Mutating a nanobody against a Sel1 repeat protein

The target was a Sel1 repeat family protein from Endozoicomonas, possibly a single domain of it.

Target sequence: MSLNKKCQGGILAITLLFSLSGWAADFTSLLKQAKSGDEQAMLEAGSLLITGKAKPDSAKQTLSLLEPLVAKGNVQAELMLGKAYRDGLGGVAKDTGKGFELIELAAGRQGKNAEAQYELGKSYYKGVGTDTNLIAAYMWTSLSLDDSEGDFIPAARKQKQALSEMLNSAQRSKANELVSQIKTVYLK

Starting nanobody, numbered sequentially along the chain: QVQLVESGGGLVQAGDSLRLSCAASGRISDVRRMGWFRQAPGKERERVASIYLRLGTLDYADSVKGRFTISRDNAKRTLYLQMNTLKPEDTAVYYCAAFEDPFGIYWGQGTQVTVSS

The two are predicted to dock like this:
């Protein structure tokens, strides 16, 4: 159960070759499935492009995978495309305003996407696609941590800690009031 | 800063249609999302439908999807909810809401919709 603890020099070279070969084969197969309308394949292929694990032919390739899913209200696709526009990922040219609005859409859907809530908090914290707003950043980051799991959690905790140190007690109190309102009305 | 006034509620029969209106006034330039919520007697307020104003994206609760349509008229600063194929379960006070993060949610006074069987 501690296989990830072992460092194996010869296997490193084989692992790198296998990983590169595996990514290329997976992406080509996913693209074929996506062309037949397989929505899970569209999400997975889009994810490889957004995360840099596959190289996009163009912005059009990334958009053609994600935009149809966004049109159907797919929360994961909304977040992926939002990050692509905000950060210029997957060959997509930056449009930080559009990125912010897609992330806001994903974060605001009923009860479902804590990672999107974290990313919305980050957008407010860094002032990307919106003006910097530390109260909003703290609110959304706190929501993202409410009974949540995922790879984003360590980053979200660090972000909340940094924000807590930047706010005074009145601002934290205001943010907590807003968290209560959002949980009760918006995300139910 | 934002004032919302609902109208168009009433008493109807199951299967009927109603159209709710929400007139918005005040400083609406910072409003990014608007929506309709409802509260039935003895229940918590629940989301019905939302519109993200810049993207135009629509979001519906599962219970109303296919029957209700949210729309807007920017010239009149008015949000609409077209409610078709009404059921007794749709009986509630319907509220218009405007969202201006982080400063909260503006609510209208509500309009009663009653659907008799």
């Amino acid at each position: 159960m501690s296989l990830n603890k072992k460092c194996q020099g010869g296997i490193l070279a084989i692992t790198l070759l296998f990983s590169l070969s595996g990514w290329a084969a997976d992406f080509t197969s996913l693209l074929k499935q996506a062309k037949s309308g397989d929505e899970q394949a569209m999400l997975e292929a889009g994810s490889l492009l957004i995360t840099g694990k596959a190289k996009p032919d163009s912005a059009k390739q990334t958009l053609s995978l994600l935009e149809p899913l966004v049109a159907k209200g797919n929360v994961q696709a909304e977040l992926m495309l939002g990050k692509a526009y905000r950060d210029g990922l997957g060959g997509v040219a930056k449009d930080t305003g559009k990125g912010f609005e897609l992330i806001e859409l994903a974060a605001g859907r009923q009860g479902k996407n804590a990672e999107a809530q974290y990313e919305l908090g980050k957008s407010y914290y860094k002032g990307v696609g919106t003006d910097t707003n530390l109260i909003a950043a703290y609110m959304w980051t706190s929501l993202s941590l409410d009974d949540s799991e995922g790879d984003f959690i360590p980053a979200a905790r660090k972000q909340k800690q940094a924000l807590s140190e930047m706010l005074n007690s009145a601002q934290r109190s205001k943010a907590n009031e807003l968290v209560s309102q959002i949980k009760t009305v918006y995300l139910k | 800063q934002v004032q919302l006034v609902e109208s168009g509620g009433g008493l109807v029969q199951a299967g009927d249609s109603l159209r709710l209106s929400c007139a918005a006034s005040g400083r609406i330039s910072d409003v990014r999302r608007m929506g309709w919520f409802r509260q039935a007697p003895g229940k918590e307020r629940e989301r019905v439908a939302s519109i993200y104003l810049r993207l135009g994206t629509l979001d519906y609760a599962d219970s109303v999807k296919g029957r209700f349509t949210i729309s807007r008229d920017n010239a009149k600063r008015t949000l609409y909810l077209q409610m078709n194929t009404l059921k007794p379960e749709d009986t509630a006070v319907y509220y218009c809401a405007a969202f201006e993060d982080p400063f909260g949610i503006y609510w209208g006074q509500g309009t009663q919709v009653t659907v008799s069987s």

All structures and binding effects described here were predicted by computation, and none was measured.

1. T57P, in the nanobody's CDR2, was predicted to weaken binding. Neither the starting design nor this candidate could be placed reliably on the target, so there were no contacts to explain the difference. Thr57 was retained.

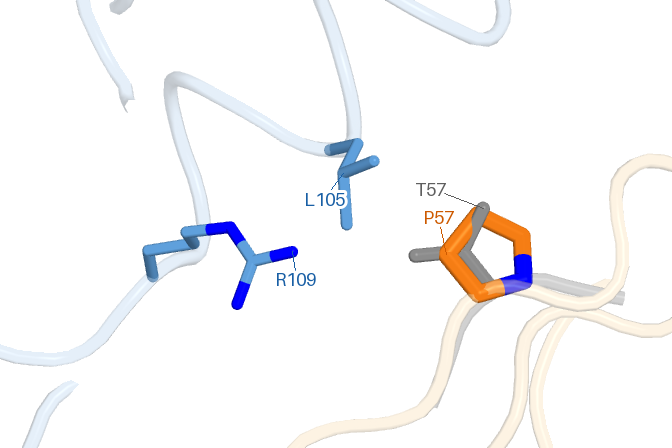
T57P near target Leu105 and Arg109, with the old side chain in gray, the new one in orange and target residues in blue. Only one of the repeated predictions is pictured each time, with dashes for its possible hydrogen bonds; only those that persist from model to model count as bonds in the text.

2. F99V, in CDR3, was predicted to strengthen binding. The nanobody now adopted a well-defined pose, with Val99 against Val185 and Tyr186 on a target helix. A compact hydrophobic side chain may have fitted this surface more easily than a phenyl ring. The candidate became the parent sequence.

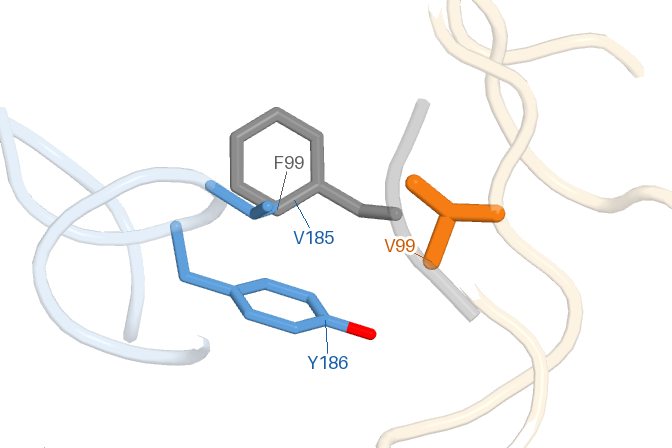
F99V with target Val185 and Tyr186.

3. T57A outperformed the parent sequence in silico and was carried forward. Like threonine, alanine at this CDR2 position touched target Leu105, but the pose shifted. Binder Arg32 gained a salt bridge to target Glu104, and framework Arg47 left target Lys188 for Gln110 and Tyr186, while binder Arg33 lost its hold on target Val185. The small nonpolar side chain may have let the loop settle differently against the leucine.

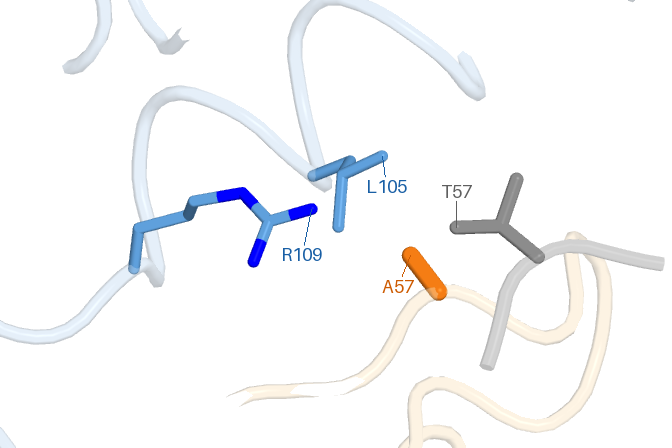
T57A with target Leu105 and Arg109.

4. Y52F/R54A/F103H was predicted to be advantageous and became the parent sequence. In CDR2, Phe52 gave up the tyrosine's hydrogen bond to target Glu104 and lay along Leu105, Gly108 and Arg109. Ala54 rested on target Glu101, which the arginine had only grazed. In CDR3, His103 merely brushed target Leu178, whereas phenylalanine had contacted Met139, Gln181, Ile182 and Tyr186, but binder Asp101 gained a hydrogen bond to target Trp140. A closer CDR2 fit may have outweighed the losses, although no single mutation could be credited.

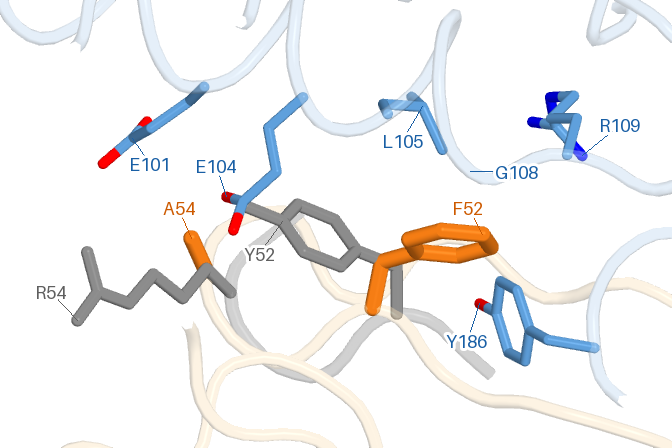
Y52F and R54A with target Glu101, Glu104, Leu105, Gly108, Arg109 and Tyr186.

5. R33I/L55R was predicted to be deleterious and was discarded. In CDR1, Ile33 kept the arginine's contact with target Tyr186 but not with Trp140. In CDR2, Arg55 still touched target Glu101 and Leu102 but lost Leu105, and framework Phe37 parted from target Tyr186. Putting a charge against the target's leucines was a plausible cost, though the two mutations were not separated.

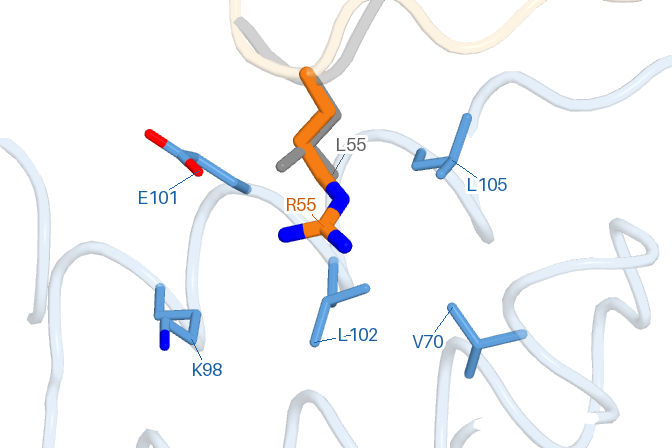
L55R with target Val70, Lys98, Glu101, Leu102 and Leu105.

6. I105K, in CDR3, was predicted to weaken binding severely. The parent's isoleucine had lain against target Gln181 and hydrogen-bonded to it through its own backbone. With lysine, no reliable pose remained, suggesting that this position needed a nonpolar side chain against the target helix. Ile105 stayed.

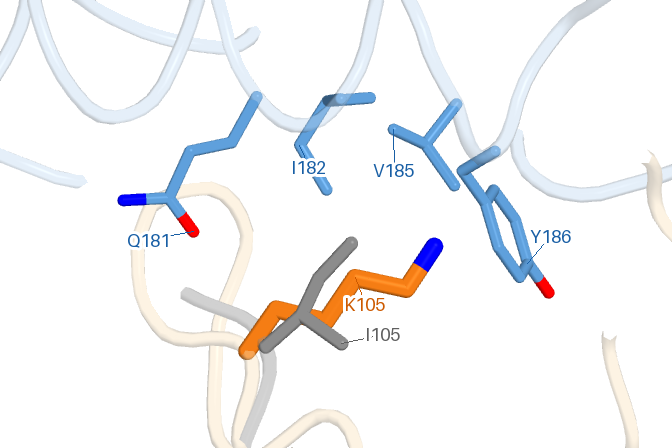
I105K laid onto the earlier design's pose, with target Gln181, Ile182, Val185 and Tyr186.

7. V31I was predicted to be neutral. Neither side chain at this CDR1 position made lasting contact with the target, so the added carbon presumably had little to act on. The parent sequence was unchanged.

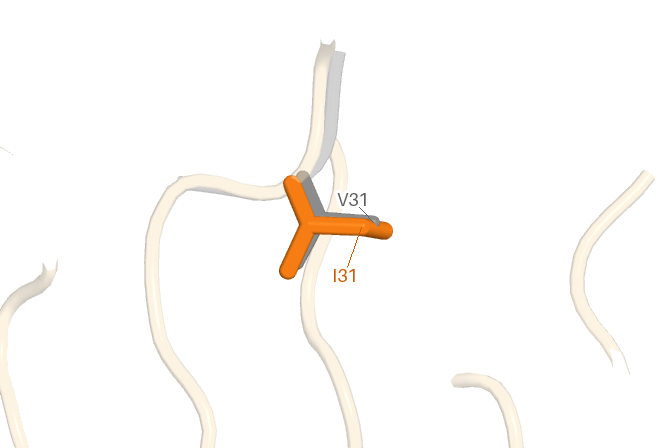
V31I, with no target residue close enough to be drawn.

8. L55F underperformed by a wide margin in silico and was dropped. The binder's leucine had contacted target Glu101, Leu102 and Leu105. Phenylalanine kept the first two but exchanged Leu105 for Lys98. Arg55 had also lost Leu105, so the site appeared to depend on leucine's shape and not on hydrophobicity alone.

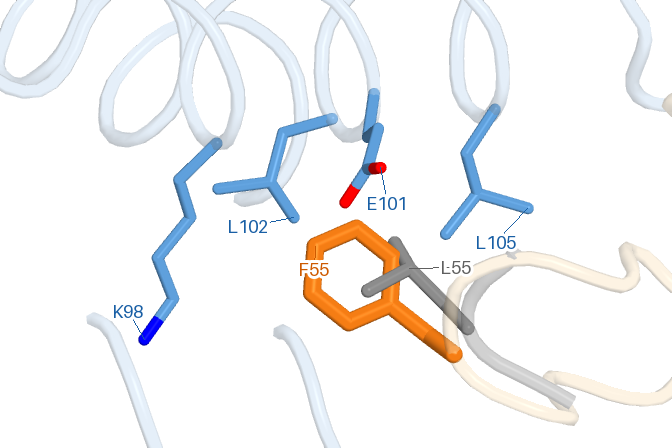
L55F with target Lys98, Glu101, Leu102 and Leu105.

9. R33Q/A57F/P102L was predicted to be highly damaging and was not kept. Gln33 hydrogen-bonded to target Tyr186 but lost Trp140. Phe57 reached target Val70 as well as Leu105, while binder Leu55 lost Leu105, perhaps crowded out by the ring. In CDR3, proline had sat against target Asn133, Ile135 and Ala136, whereas Leu102 only skimmed Asn133 and Lys174. Binder Asp101 also lost its hydrogen bond to target Trp140, so the cost could have arisen in several places.

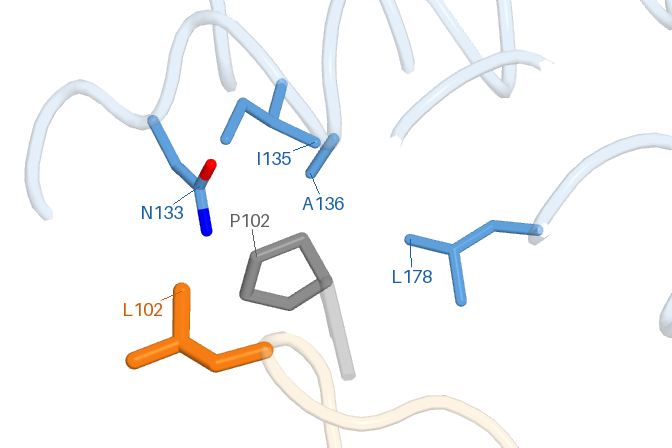
P102L with target Asn133, Ile135, Ala136 and Leu178.

10. R33L/L53V was predicted to be beneficial and became the parent sequence. Leu33 kept target Tyr186 and lost Trp140, while CDR2 position 53 had no stable target contact before or after. Framework Phe37 lost target Tyr186, but binder Arg47 gained hydrogen bonds to target Arg109 and Gln110, and binder Asp59 settled against Arg109. A better grip on this target loop may have contributed. Ile33 had made the same Tyr186 contact in candidate 5, so that contact alone did not explain the gain.

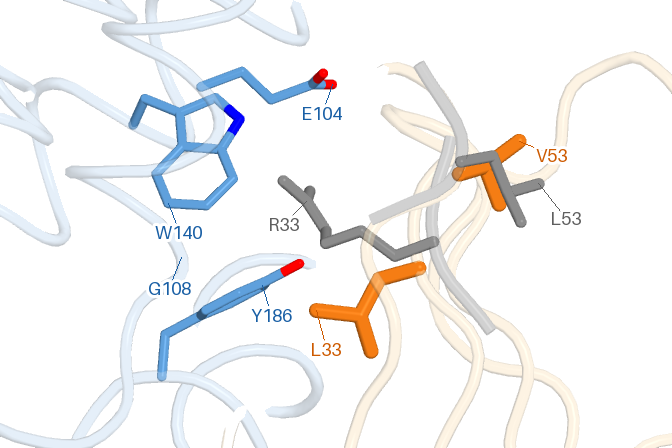
R33L and L53V with target Glu104, Gly108, Trp140 and Tyr186.

11. R32K/V99L/G104K underperformed in silico, leaving the parent sequence in place. Lys32 preserved the salt bridge to target Glu104 but lacked arginine's additional packing against it. Leu99 kept target Tyr186 and lost Val185, and Lys104 in CDR3 gave up glycine's faint contacts with target Leu178 and Gln181. Despite some new contacts elsewhere, binder Leu33 left target Tyr186, and binder Asp101 lost hydrogen bonds to target Tyr124 and Trp140. Even conservative mutations, when combined, may have loosened the fit.

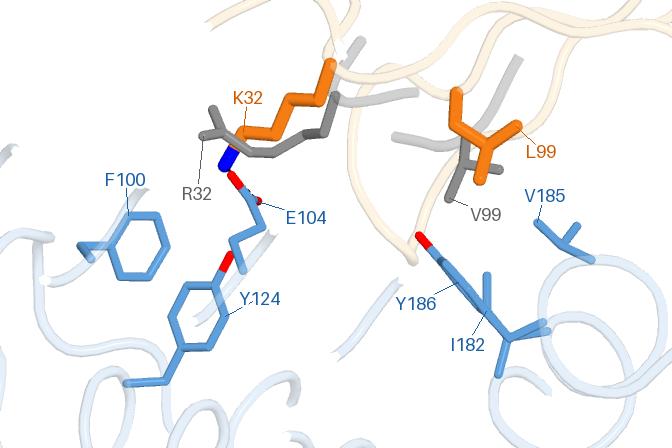
R32K and V99L with target Phe100, Glu104, Tyr124, Ile182, Val185 and Tyr186.

12. R32N was predicted to weaken binding sharply and was rejected. The shorter, uncharged asparagine offered target Glu104 a hydrogen bond in place of a salt bridge. Binder Leu33, Asp59 and Pro102 also lost contacts with target Tyr186, Arg109 and Ile135, respectively. This single mutation suggested that the charge pair helped hold the wider interface in position.

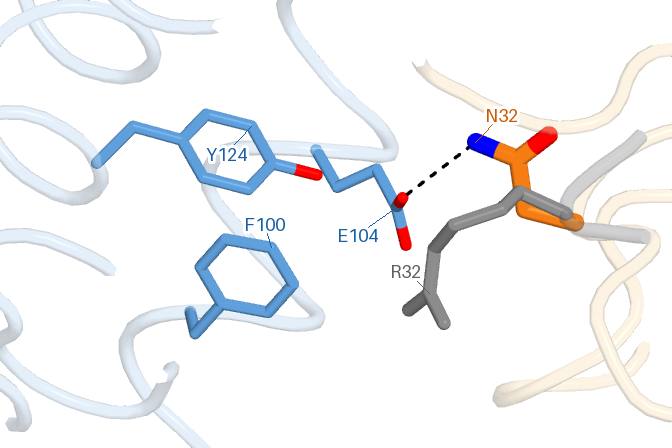
R32N with target Phe100, Glu104 and Tyr124.

13. For L33W/F52L/L55Y, the predicted effect was strongly deleterious, and the candidate was discarded. No dependable pose was found. The parent had set Leu33 against target Tyr186, Phe52 against Leu105 and Gly108, and Leu55 against Glu101, Leu102 and Leu105. An aromatic residue at binder position 55 was a reasonable suspect after candidate 8, but either of the other mutations could have contributed.

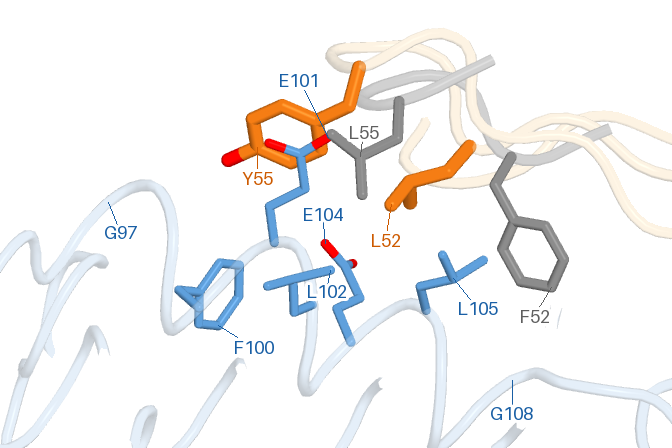
L55Y and F52L with target Gly97, Phe100, Glu101, Leu102, Glu104, Leu105 and Gly108.

14. F52Y/P102R/I105M fell far below the parent sequence in silico and was set aside. Tyr52 kept the phenylalanine's contacts and added a hydrogen bond to the backbone of target Gly108. However, Arg102 lost proline's contacts with target Ile135 and Ala136, and Met105 touched target Gln181 instead of Ile182 and Val185, where isoleucine had lain in this parent. Binder Asp101 also parted from target Trp140. The loss of CDR3 contacts probably outweighed the new hydrogen bond.

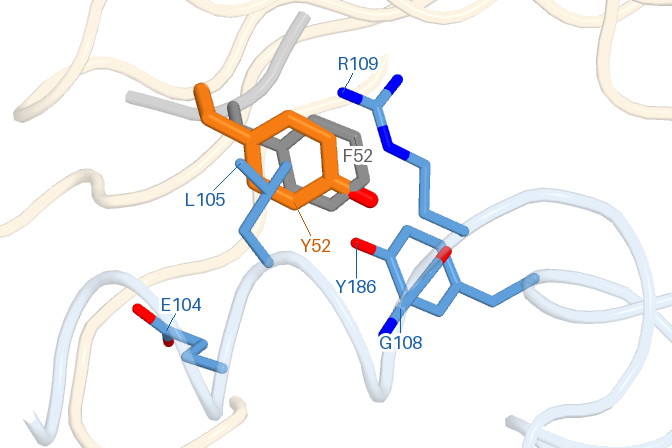
F52Y with target Glu104, Leu105, Gly108, Arg109 and Tyr186.

15. L58I/D59E/P102H was predicted to be damaging and was not adopted. In CDR2, Ile58 lost leucine's backbone hydrogen bond to target Arg109, while Glu59 preserved aspartate's salt bridge to Arg109 and hydrogen bond to the Gln110 backbone. His102 left target Ile135 and Ala136 for glancing contacts with Asn133, Lys174 and Leu178. Binder Arg47 traded hydrogen bonds with the target loop for one with Val185. Weaker anchoring of that loop was a possible cause.

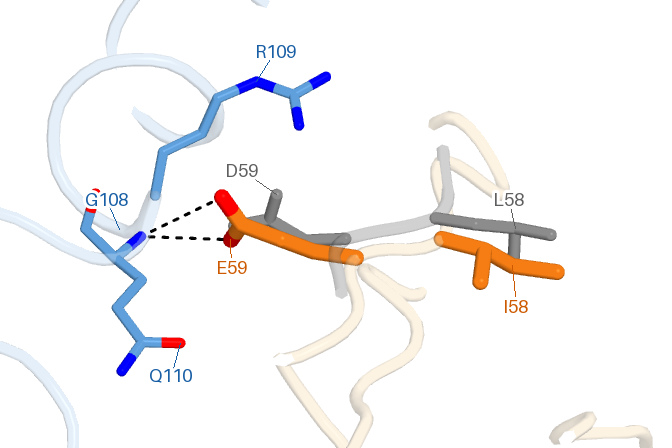
D59E and L58I with target Gly108, Arg109 and Gln110.

16. G104R was predicted to be tolerated, with no clear gain, so the parent sequence stood. Glycine had only brushed target Leu178 and Gln181, and arginine found no lasting partner. Binder Ile105 gained contact with target Gln181, while binder Arg47, Val99 and Asp101 lost interactions with target Arg109, Tyr186 and Trp140, respectively. The position apparently had room for a long side chain.

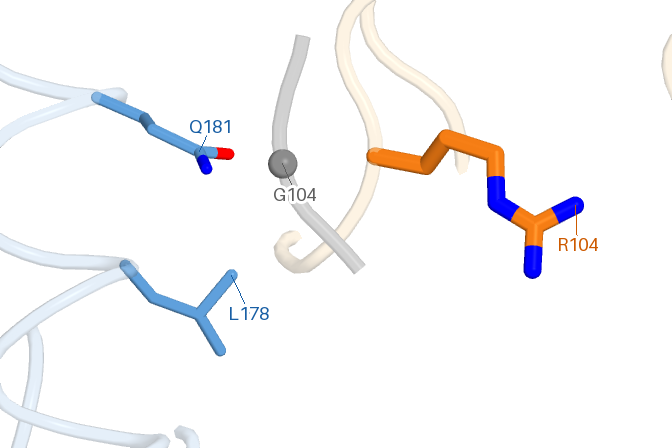
G104R with target Leu178 and Gln181.

17. R32L/L55D/P102K was predicted to weaken binding greatly and was discarded. The nanobody could no longer be placed with confidence. Leu32 could not form a salt bridge to target Glu104, Asp55 put a negative charge where leucine had met target Glu101, Leu102 and Leu105, and Lys102 replaced the proline beside target Ile135 and Ala136. The first two changes echoed earlier losses, but their separate effects were unknown.

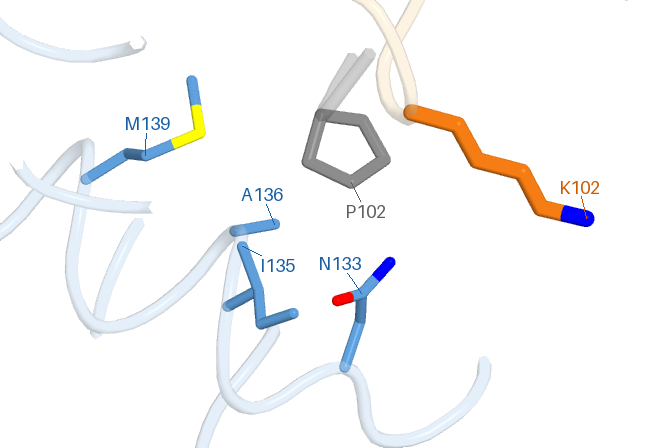
P102K laid onto the earlier design's pose, with target Asn133, Ile135, Ala136 and Met139.

18. D30T/P102D/G104R outperformed the parent sequence in silico and replaced it. CDR1 position 30 stayed clear of the target, and Arg104 again had no stable partner. Asp102 exchanged proline's contacts with target Ile135 and Ala136 for a light touch on Leu178. Binder His103 now lay against target Tyr124 and Met139, and binder Arg47 gained a hydrogen bond to target Gln110, although binder Val99 lost target Tyr186 and binder Asp101 lost its bond to target Tyr124. A rearranged CDR3 may have accounted for the gain. G104R alone had been neutral, which pointed to the other mutations or to the combination.

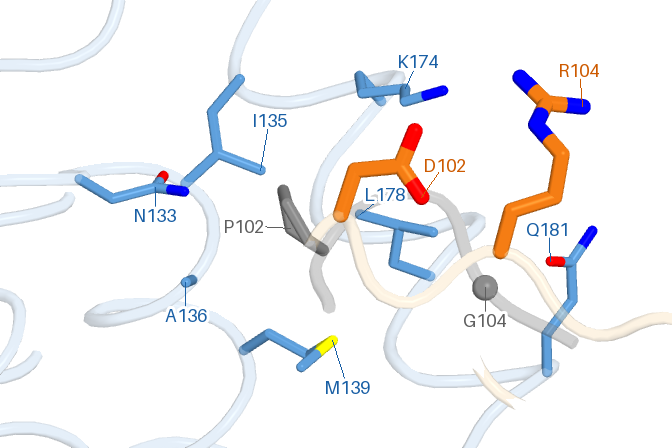
P102D and G104R with target Asn133, Ile135, Ala136, Met139, Lys174, Leu178 and Gln181.

Candidate 18 was the best design overall, with a confidently modelled interface and far better predicted binding than the starting nanobody. It carried D30T/R33L/Y52F/L53V/R54A/T57A/F99V/P102D/F103H/G104R.

Final sequence: QVQLVESGGGLVQAGDSLRLSCAASGRISTVRLMGWFRQAPGKERERVASIFVALGALDYADSVKGRFTISRDNAKRTLYLQMNTLKPEDTAVYYCAAVEDDHRIYWGQGTQVTVSS

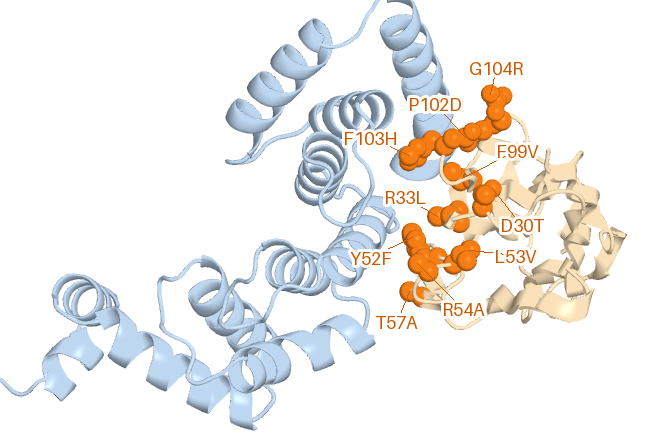
The whole final complex, with the target in pale blue, the nanobody in pale orange and side chains that differ from the start as orange spheres.

The predictions favored well-fitted nonpolar side chains on two target helices. On the helix bearing Glu101, Leu105 and Gly108, these were binder Phe52, Ala54, Leu55 and Ala57. On the helix bearing Gln181, Ile182, Val185 and Tyr186, they were binder Leu33, Val99 and Ile105, supported by framework Phe37 and Trp107. Binder His103 added contacts with target Tyr124, Met139 and Trp140, including a hydrogen bond to the tryptophan.

Around these surfaces, the predictions favored complementary charges, above all binder Arg32 opposite target Glu104. The final model also paired binder Asp59 with target Arg109 and framework Glu44 with target Lys188, while binder Arg47 and the Leu58 backbone hydrogen-bonded to the target's Gly108 to Gln110 stretch. The clearest changes to avoid in the binder were removing the charge at position 32, putting an aromatic ring at 55 and putting lysine at 105. Charged residues at 55 also fared poorly, though only in combinations. Positions 31 and 104 tolerated the single mutations tried, and Pro102 proved replaceable, but only the candidate carrying aspartate there was predicted to improve on it.